# Designing a minibinder against a bacterial response regulator

This site on a bacterial response regulator transcription factor poses a problem of mixed chemistry. Greasy loop and helix side chains lie beside exposed backbone, hydroxyl groups and charges of both signs. A binder has to cover the nonpolar surface without stranding polar groups that would otherwise bond to water.

Target sequence: MQAASGVNVPGLPPLVGTQVAIVSQGLERAHDRARGLEESGYRAAACGDPAMATECAEESGPDAIVVDIGRELGFPGDVVARLRQVTAVPIVVVGCAGTSAEMLRCFEAGADDYCRPRCTTEEIDLRLRAIFRRMEMDSPMSKVNNERGCIRVGDIEVDVASQTVRKRGNEVPLSPTEFRLLATLAEHPGEVIPSRALIARVWGNQYAGETHYLRLYVRYLRQKLEDEPSNPRYIVNRWGSGYSLEEPKRSAARAG

Starting binder, 63 residues: MEELSSKYSIYMRYLYRRARRFLAENGGTKEDALEEIRKNLPGFVSERRLRELREVLEEMERR

Here is the predicted structure of the unmutated complex.
């Protein structure tokens, strides 16, 4: 905790006017969190029933969603999974149990970030700002020398504008976080990006030491994109230095 | 009128929705909405993205 008062954390300007939907167990908790976020400049809509999360999200049309159930048996990953059926906006989870297993389940379900239980609204604000800033940094001009937002590495095609990925012409569904990791690696094919830098670019600087998030998402990308996930040829780990997205050699005579 | 297709990035869909909300609540021109975004999201949106958003707003108006 670096803030002198615990409320005023130095950083980026708030995302004034951004609409956030809050999903909690009980309207009182949802309204309390909503009020805190409104104090940070957001426009907030409270949903007091996790079972109604998708309806609330569709009705309010939010720019981001905070899942802050607030009960020990909240199962926030299940809520995230349902939300991902109807929305692609950023989702930040405030943990219920706060265990590594809960966090893993939330990221597997498609959450973009996860706070431990009892995180402040200022922490949520900082995490939302980090997500949105990373999304802007996803600029087609910086990497697309040959097409508008389409990057090719071997059999993999990354379409930045639509956030879609194809393997040998077949679309491969990726979550927003999976896509961002892949796109970050694809900016400079063959270049090793240190794990801490990858984490900072994908999840934010506050996570730079959390290498287990990176390993989780690299595994998921490999499962979806490699011919043999246990013997990766595209997404390669380089002796603890980091990861690269490499173009396998094209020659069939030399692939042996 | 309100939604961009999934062909657009999550970030572009966010900017578009924000611009449309501003116009629905305040009226004005597309330039007024772009200026609101520039003013209230400093450091979060590039001028290139604002130009792209303008083009999207114009295209969606024709539809």
């Amino acid at each position: 905790m670096q803030a002198a008062s615990g409320v005023n954390v130095p950083g980026l300007p708030p995302l004034v006017g951004t609409q956030v939907a809050i999903v909690s167990q009980g309207l009182e908790r949802a309204h309390d969190r909503a009020r805190g976020l409104e104090e940070s400049g957001y426009r907030a809509a409270a949903c007091g029933d996790p079972a109604m999360a998708t309806e609330c999200a569709e009705e309010s049309g939010p720019d981001a969603i905070v899942v802050d159930i607030g009960r020990e048996l909240g199962f926030p990953g299940d809520v995230v999974a349902r939300l991902r059926q109807v929305t692609a906006v950023p989702i930040v989870v405030v943990g219920c149990a706060g265990t590594s297993a809960e966090m893993l389940r939330c990221f597997e379900a498609g959450a973009d970030d996860y706070c431990r239980p009892r995180c402040t609204t200022e922490e949520i604000d900082l995490r939302l700002r980090a997500i949105f800033r990373r999304m802007e940094m996803d600029s087609p001009m910086s990497k697309v020398n040959n097409e508008r937002g389409c990057i090719r590495v071997g059999d993999i095609e990354v379409d930045v504008a639509s956030q879609t990925v194809r393997k040998r012409g077949n679309e491969v569904p990726l979550s927003p976080t999976e896509f961002r990791l892949l796109a970050t690696l694809a900016e400079h094919p063959g270049e090793v990006i240190p794990s801490r830098a990858l984490i900072a670019r994908v999840w934010g600087n506050q996570y730079a030491g959390e290498t287990h998030y990176l390993r989780l998402y690299v595994r998921y990308l490999r499962q979806k994109l490699e011919d043999e996930p246990s013997n990766p040829r595209y997404i390669v780990n380089r002796w603890g230095s980091g990861y690269s997205l490499e173009e396998p050699k094209r020659s069939a005579a030399r692939a042996g | 009128m309100e939604e961009l297709s999934s062909k657009y990035s999550i970030y572009m869909r966010y900017l578009y929705r924000r611009a449309r909300r501003f116009l629905a609540e305040n009226g004005g021109t597309k330039e007024d909405a772009l200026e609101e975004i520039r003013k209230n999201l400093p450091g979060f949106v590039s001028e290139r993205r604002l130009r792209e958003l303008r083009e999207v707003l114009e295209e969606m108006e024709r539809r």

All structures and effects here come from computation, and none is an experimental measurement. Each mutant is built on the best design so far, called the reference, and compared with it. Residues belong to the binder unless marked as the target's.

## R18E

The predicted effect of R18E is strongly negative. In helix 1, Arg18 lies against target Gly17 and hydrogen-bonds to target Thr18 and the backbone of target Val16. With glutamate, no reliable binding mode emerges. The shorter, acidic side chain cannot donate hydrogen bonds, which probably leaves this loop without its partner.

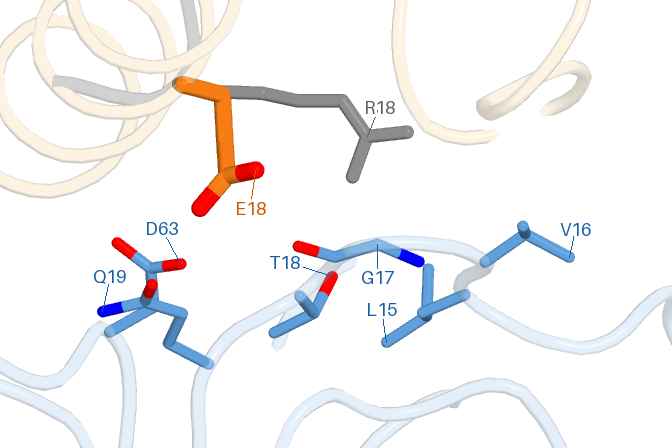
R18E overlaid on the reference pose near target Val16, Gly17 and Thr18, with the old side chain gray, the new one orange and the target blue. In every panel, a dashed line is a polar contact in that particular model; the text counts only contacts that most of the models share.

## Y14D and R49M

Together, Y14D and R49M have a large negative predicted effect. Tyr14, in helix 1, hydrogen-bonds to target Thr18 and rests against target Asp63 and Phe132, while Arg49, in helix 3, forms a salt bridge with target Glu136. The mutant cannot be placed with confidence. Trading a ring for a carboxylate beside an acid looks costly, but either mutation could be responsible.

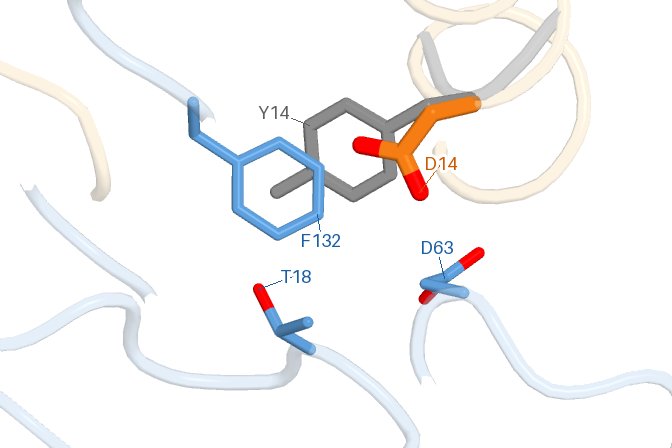
Y14D overlaid on the reference pose, with target Thr18, Asp63 and Phe132.

## F44P

For F44P, the predicted effect is sharply negative. Phe44 reaches from the loop after helix 2 to target Leu12, Pro13, Leu15, Arg129, Phe132 and Arg133. Proline leaves the binding mode uncertain, presumably because it is too short to fill this largely greasy patch and also constrains the backbone.

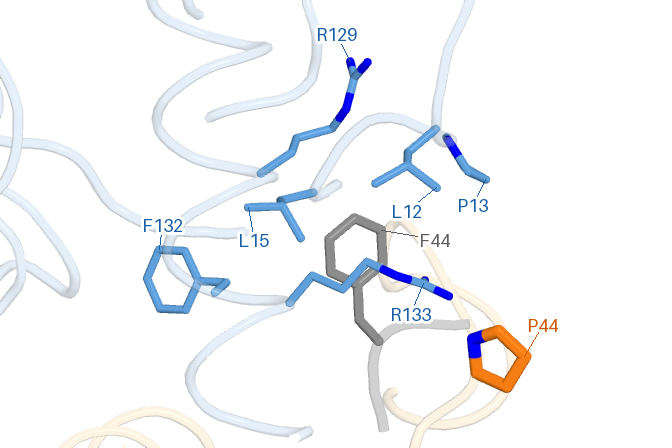
F44P overlaid on the reference pose, among target Pro13, Leu15, Phe132 and Arg133.

## Y8V and L41Y

Combining Y8V with L41Y gives a strongly negative predicted effect. Both are loop positions: Tyr8 only grazes target Ser162, and Leu41 sits against target Leu15. No dependable complex is modelled for the mutant. A bulky phenol might spoil the fit between the leucines, though Y8V could also contribute.

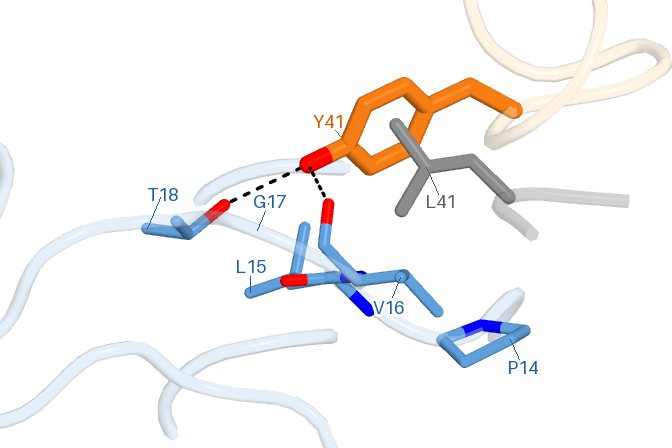
L41Y beside target Pro14, Leu15 and Val16.

## F44M and R49S

F44M with R49S has a positive predicted effect, and this mutant becomes the reference. Met44 keeps the contacts with target Pro13, Leu15, Phe132 and Arg133 but gives up target Leu12 and Arg129. Ser49 makes no lasting target contact, so the salt bridge to target Glu136 is gone. The binder also shifts, and Ser9 leaves target Gln163.

Flexible, nonpolar methionine may let the binder settle more comfortably, but the gain belongs to the pair.

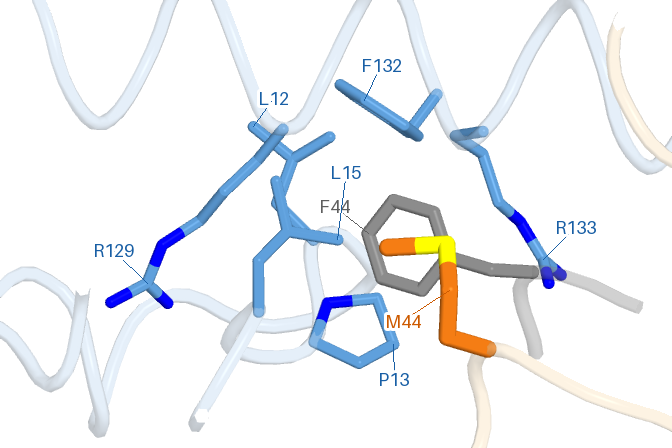
F44M among target Pro13, Leu15, Phe132 and Arg133.

## R21E and M44T

The predicted effect of R21E plus M44T is heavily negative. Arg21, in helix 1, sits near the like charge of target Arg43, but it forms a salt bridge with target Asp63, hydrogen-bonds to the backbone of target Gly61 and touches target Gln19. The mutant has no trustworthy placement. Glutamate would face an acid, and threonine lacks the reach of Met44, so both are plausible causes.

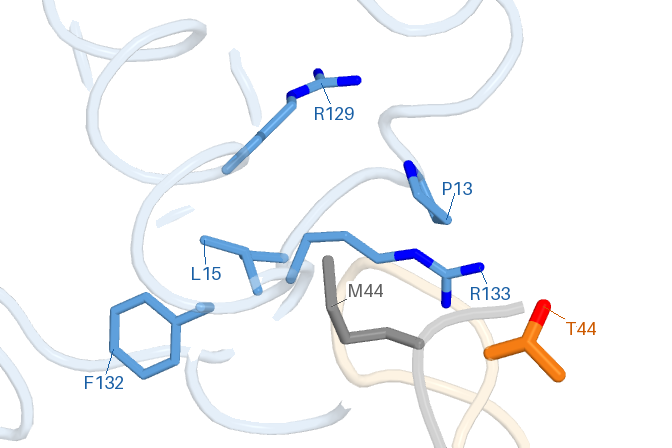
M44T overlaid on the reference pose, with target Pro13, Leu15, Phe132 and Arg133.

## Y14W and N40W

Introducing Y14W and N40W has a large negative predicted effect. In the reference, Tyr14 lies among target Thr18, Asp63 and Phe132, and Asn40, in helix 2, touches target Val16. With both tryptophans, the binder's position is unresolved. Either indole may be too bulky, and Trp14 also lacks the tyrosine hydroxyl.

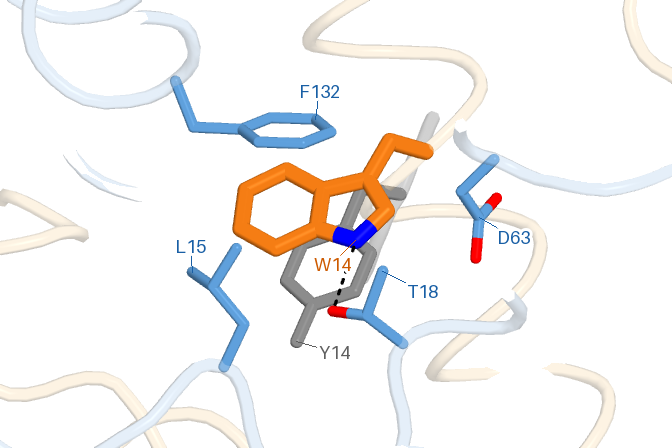
Y14W beside target Leu15, Thr18, Asp63 and Phe132.

## Y14S and R21Q

With Y14S and R21Q, the predicted effect is strongly negative, and no convincing complex forms. Serine has a hydroxyl but no ring to carry it toward target Thr18 or cover target Phe132. Glutamine is polar but cannot replace the salt bridge from Arg21 to target Asp63. Either loss could explain the result.

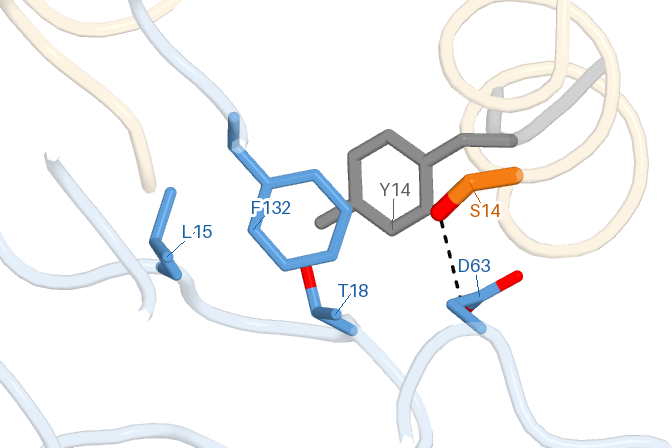
Y14S with target Thr18, Asp63 and Phe132.

## N40T

N40T is neutral in its predicted effect, so the reference stays. Threonine touches target Val16 just as asparagine does, and Ser9 picks up contacts with target Ser162 and Gln163 for no net benefit. Either small polar side chain seems adequate here.

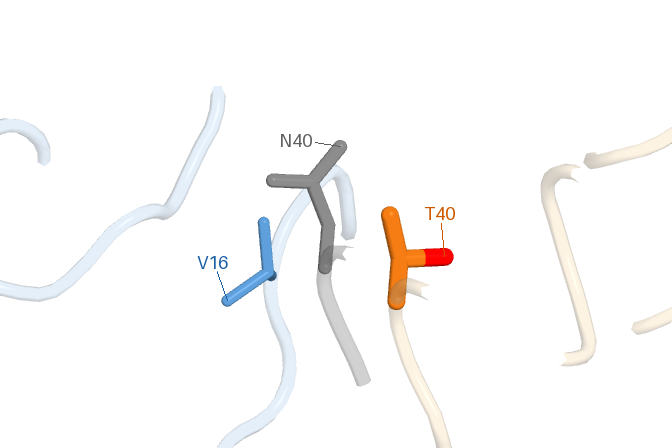
N40T next to target Val16.

## R17N and R48E

The predicted effect of R17N with R48E is positive, and both mutations are carried forward. In helix 1, the salt bridge from Arg17 to target Asp63 gives way to a glancing contact from Asn17. In helix 3, Glu48 reaches target Met141, whereas Arg48 has no stable partner.

Arg21 already pairs with target Asp63, so Arg17 may be redundant. The new contact or the lower positive charge could help, but the two mutations cannot be credited separately.

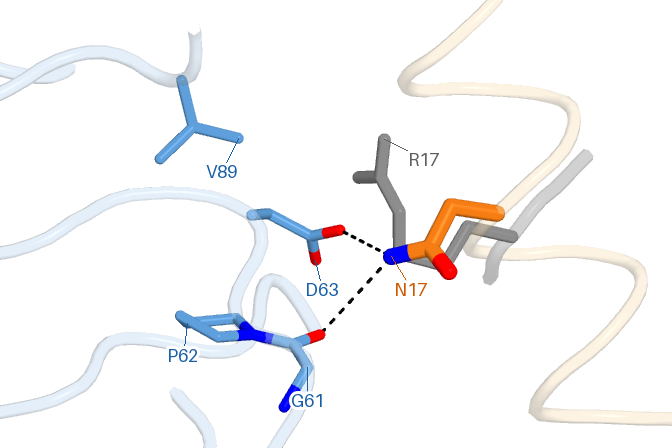
R17N near target Gly61, Pro62, Asp63 and Val89.

## Y11F

On its own, Y11F has a positive predicted effect and gives the new reference. Phe11, in helix 1, still lies against target Met135 and Glu136 but no longer touches target Ser139. Elsewhere, Ile10 loses a backbone hydrogen bond to target Gln163, and Met44 loses contact with target Leu15.

Those losses do not explain a gain. The Tyr11 hydroxyl has no hydrogen bond to the target, however, so removing it may spare the cost of stripping away its water.

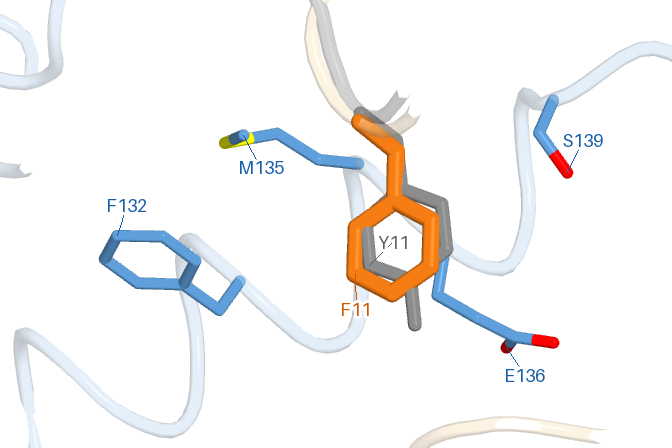
Y11F beside target Phe132, Met135, Glu136 and Ser139.

## Y14F and N40T

Pairing Y14F with N40T has a negative predicted effect. Phe14 still contacts target Asp63 and Phe132 but loses target Thr18, hydrogen bond included. Thr40 stays against target Val16 and adds a hydrogen bond between their backbones. Ile10 regains its bond to target Gln163, while Gly43 loses its backbone hydrogen bond to target Arg133.

Since N40T alone is neutral on an earlier reference, the missing hydroxyl is the likelier cause. Unlike the hydroxyl at position 11, this one has a partner.

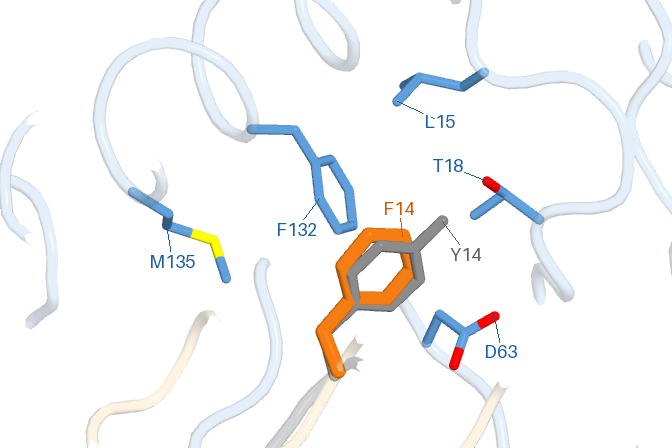
Y14F among target Thr18, Asp63 and Phe132.

## E25W

E25W produces a strongly negative predicted effect. Glu25, in helix 1, forms a salt bridge with target Arg43, whereas tryptophan finds no persistent contact. The charge pair appears important, perhaps partly because it offsets the repulsion between Arg21 and that same target arginine.

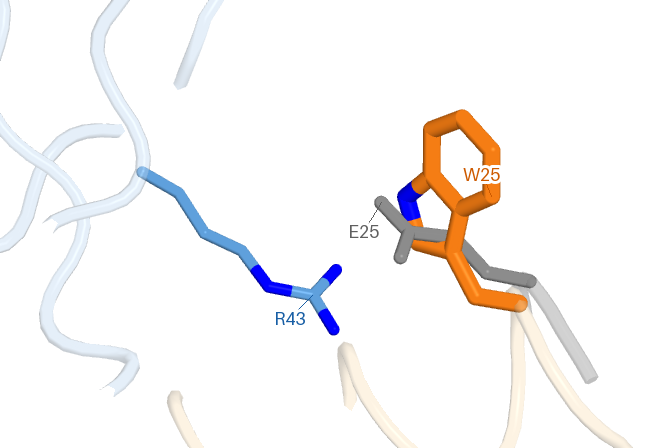
E25W with target Arg43.

## N17R and V56I

The predicted effect of N17R plus V56I is negligible, and neither is kept. Arg17 restores the salt bridge to target Asp63 that Asn17 cannot make. Position 56, in helix 3, has no regular target contact as valine or isoleucine. Unless V56I masks a gain, this salt bridge adds little.

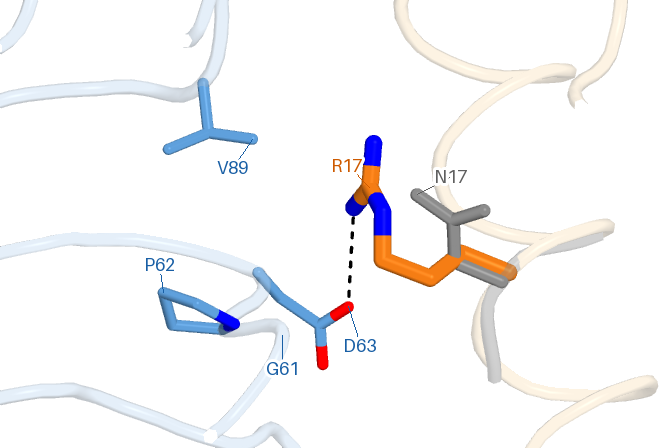
N17R near target Gly61, Pro62 and Asp63.

## K7D and R51L

K7D and R51L together have a negative predicted effect. Lys7, in the N-terminal loop, brushes target Ala161 and Ser162, and aspartate loses even that. Position 51, in helix 3, has no lasting target contact before or after, and Met44 regains target Leu15. These small contact changes do not account for the decline.

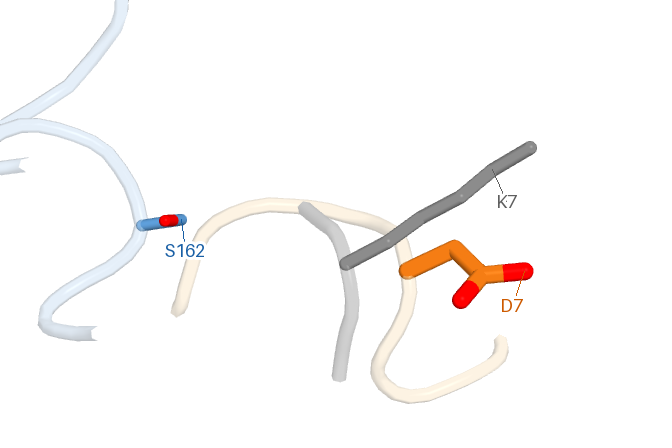
K7D near target Ser162.

## E25Y and L41Y

For E25Y with L41Y, the predicted effect is severely negative, and the binder's placement becomes unreliable. Tyr25 cannot form the salt bridge to target Arg43, and Tyr41 replaces the leucine that meets target Leu15. Given the E25W result, losing the acid could be enough, so the role of L41Y remains open.

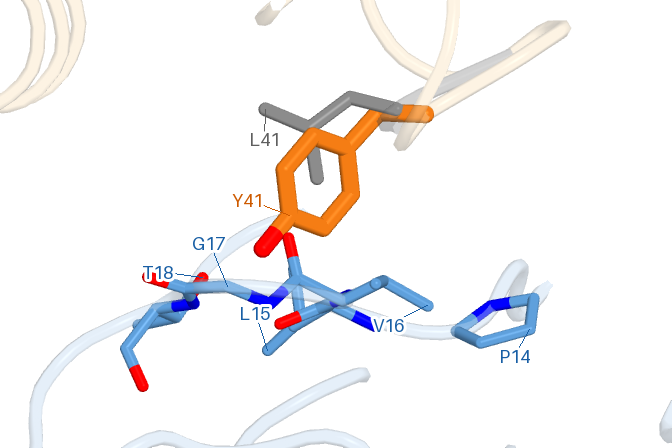
L41Y overlaid on the reference pose, with target Pro14, Leu15 and Val16.

## What this target wants from a binder

The best design is the reference reached with Y11F, which also carries R17N, F44M, R48E and R49S. Its interface is confidently modelled, and the combined predicted effect relative to the start is strongly positive.

Final sequence: MEELSSKYSIFMRYLYNRARRFLAENGGTKEDALEEIRKNLPGMVSEESLRELREVLEEMERR

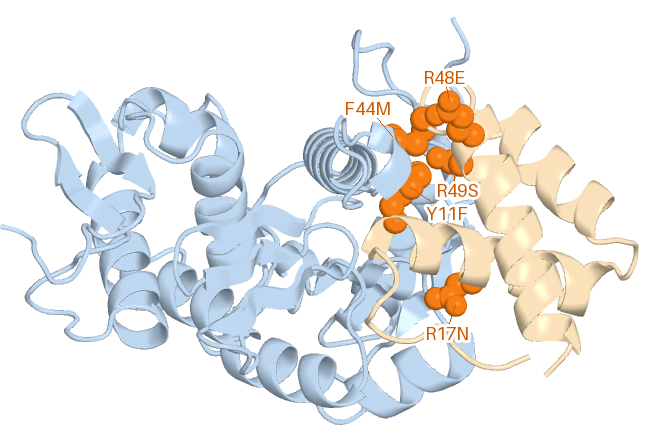
The final complex, with the target pale blue, the binder pale orange and the side chains that differ from the start as orange spheres.

The predictions favor a polar face on helix 1 that matches its partners closely. Position 18 wants a long hydrogen-bond donor, arginine, for target Val16 and Thr18, and position 25 wants an acid for target Arg43. Tyr14 supplies both a ring for target Phe132 and a hydroxyl for target Thr18. Arg21 against target Asp63 also looks worth keeping, although it is only ever changed alongside another residue.

Nonpolar side chains complete the modelled interface: Ile10 and Phe11 on target Met135, Leu41 on target Leu15, and Met44 against target Pro13, Phe132 and Arg133. Position 11 is better without a hydroxyl, and position 40 accepts asparagine or threonine.

The predictions argue against an acid at 18, an aromatic at 25 and proline at 44, and less directly against replacing Tyr14 or enlarging positions 40 and 41. Salt bridges are best judged individually, since those from positions 17 and 49 appear dispensable while the one from Glu25 does not.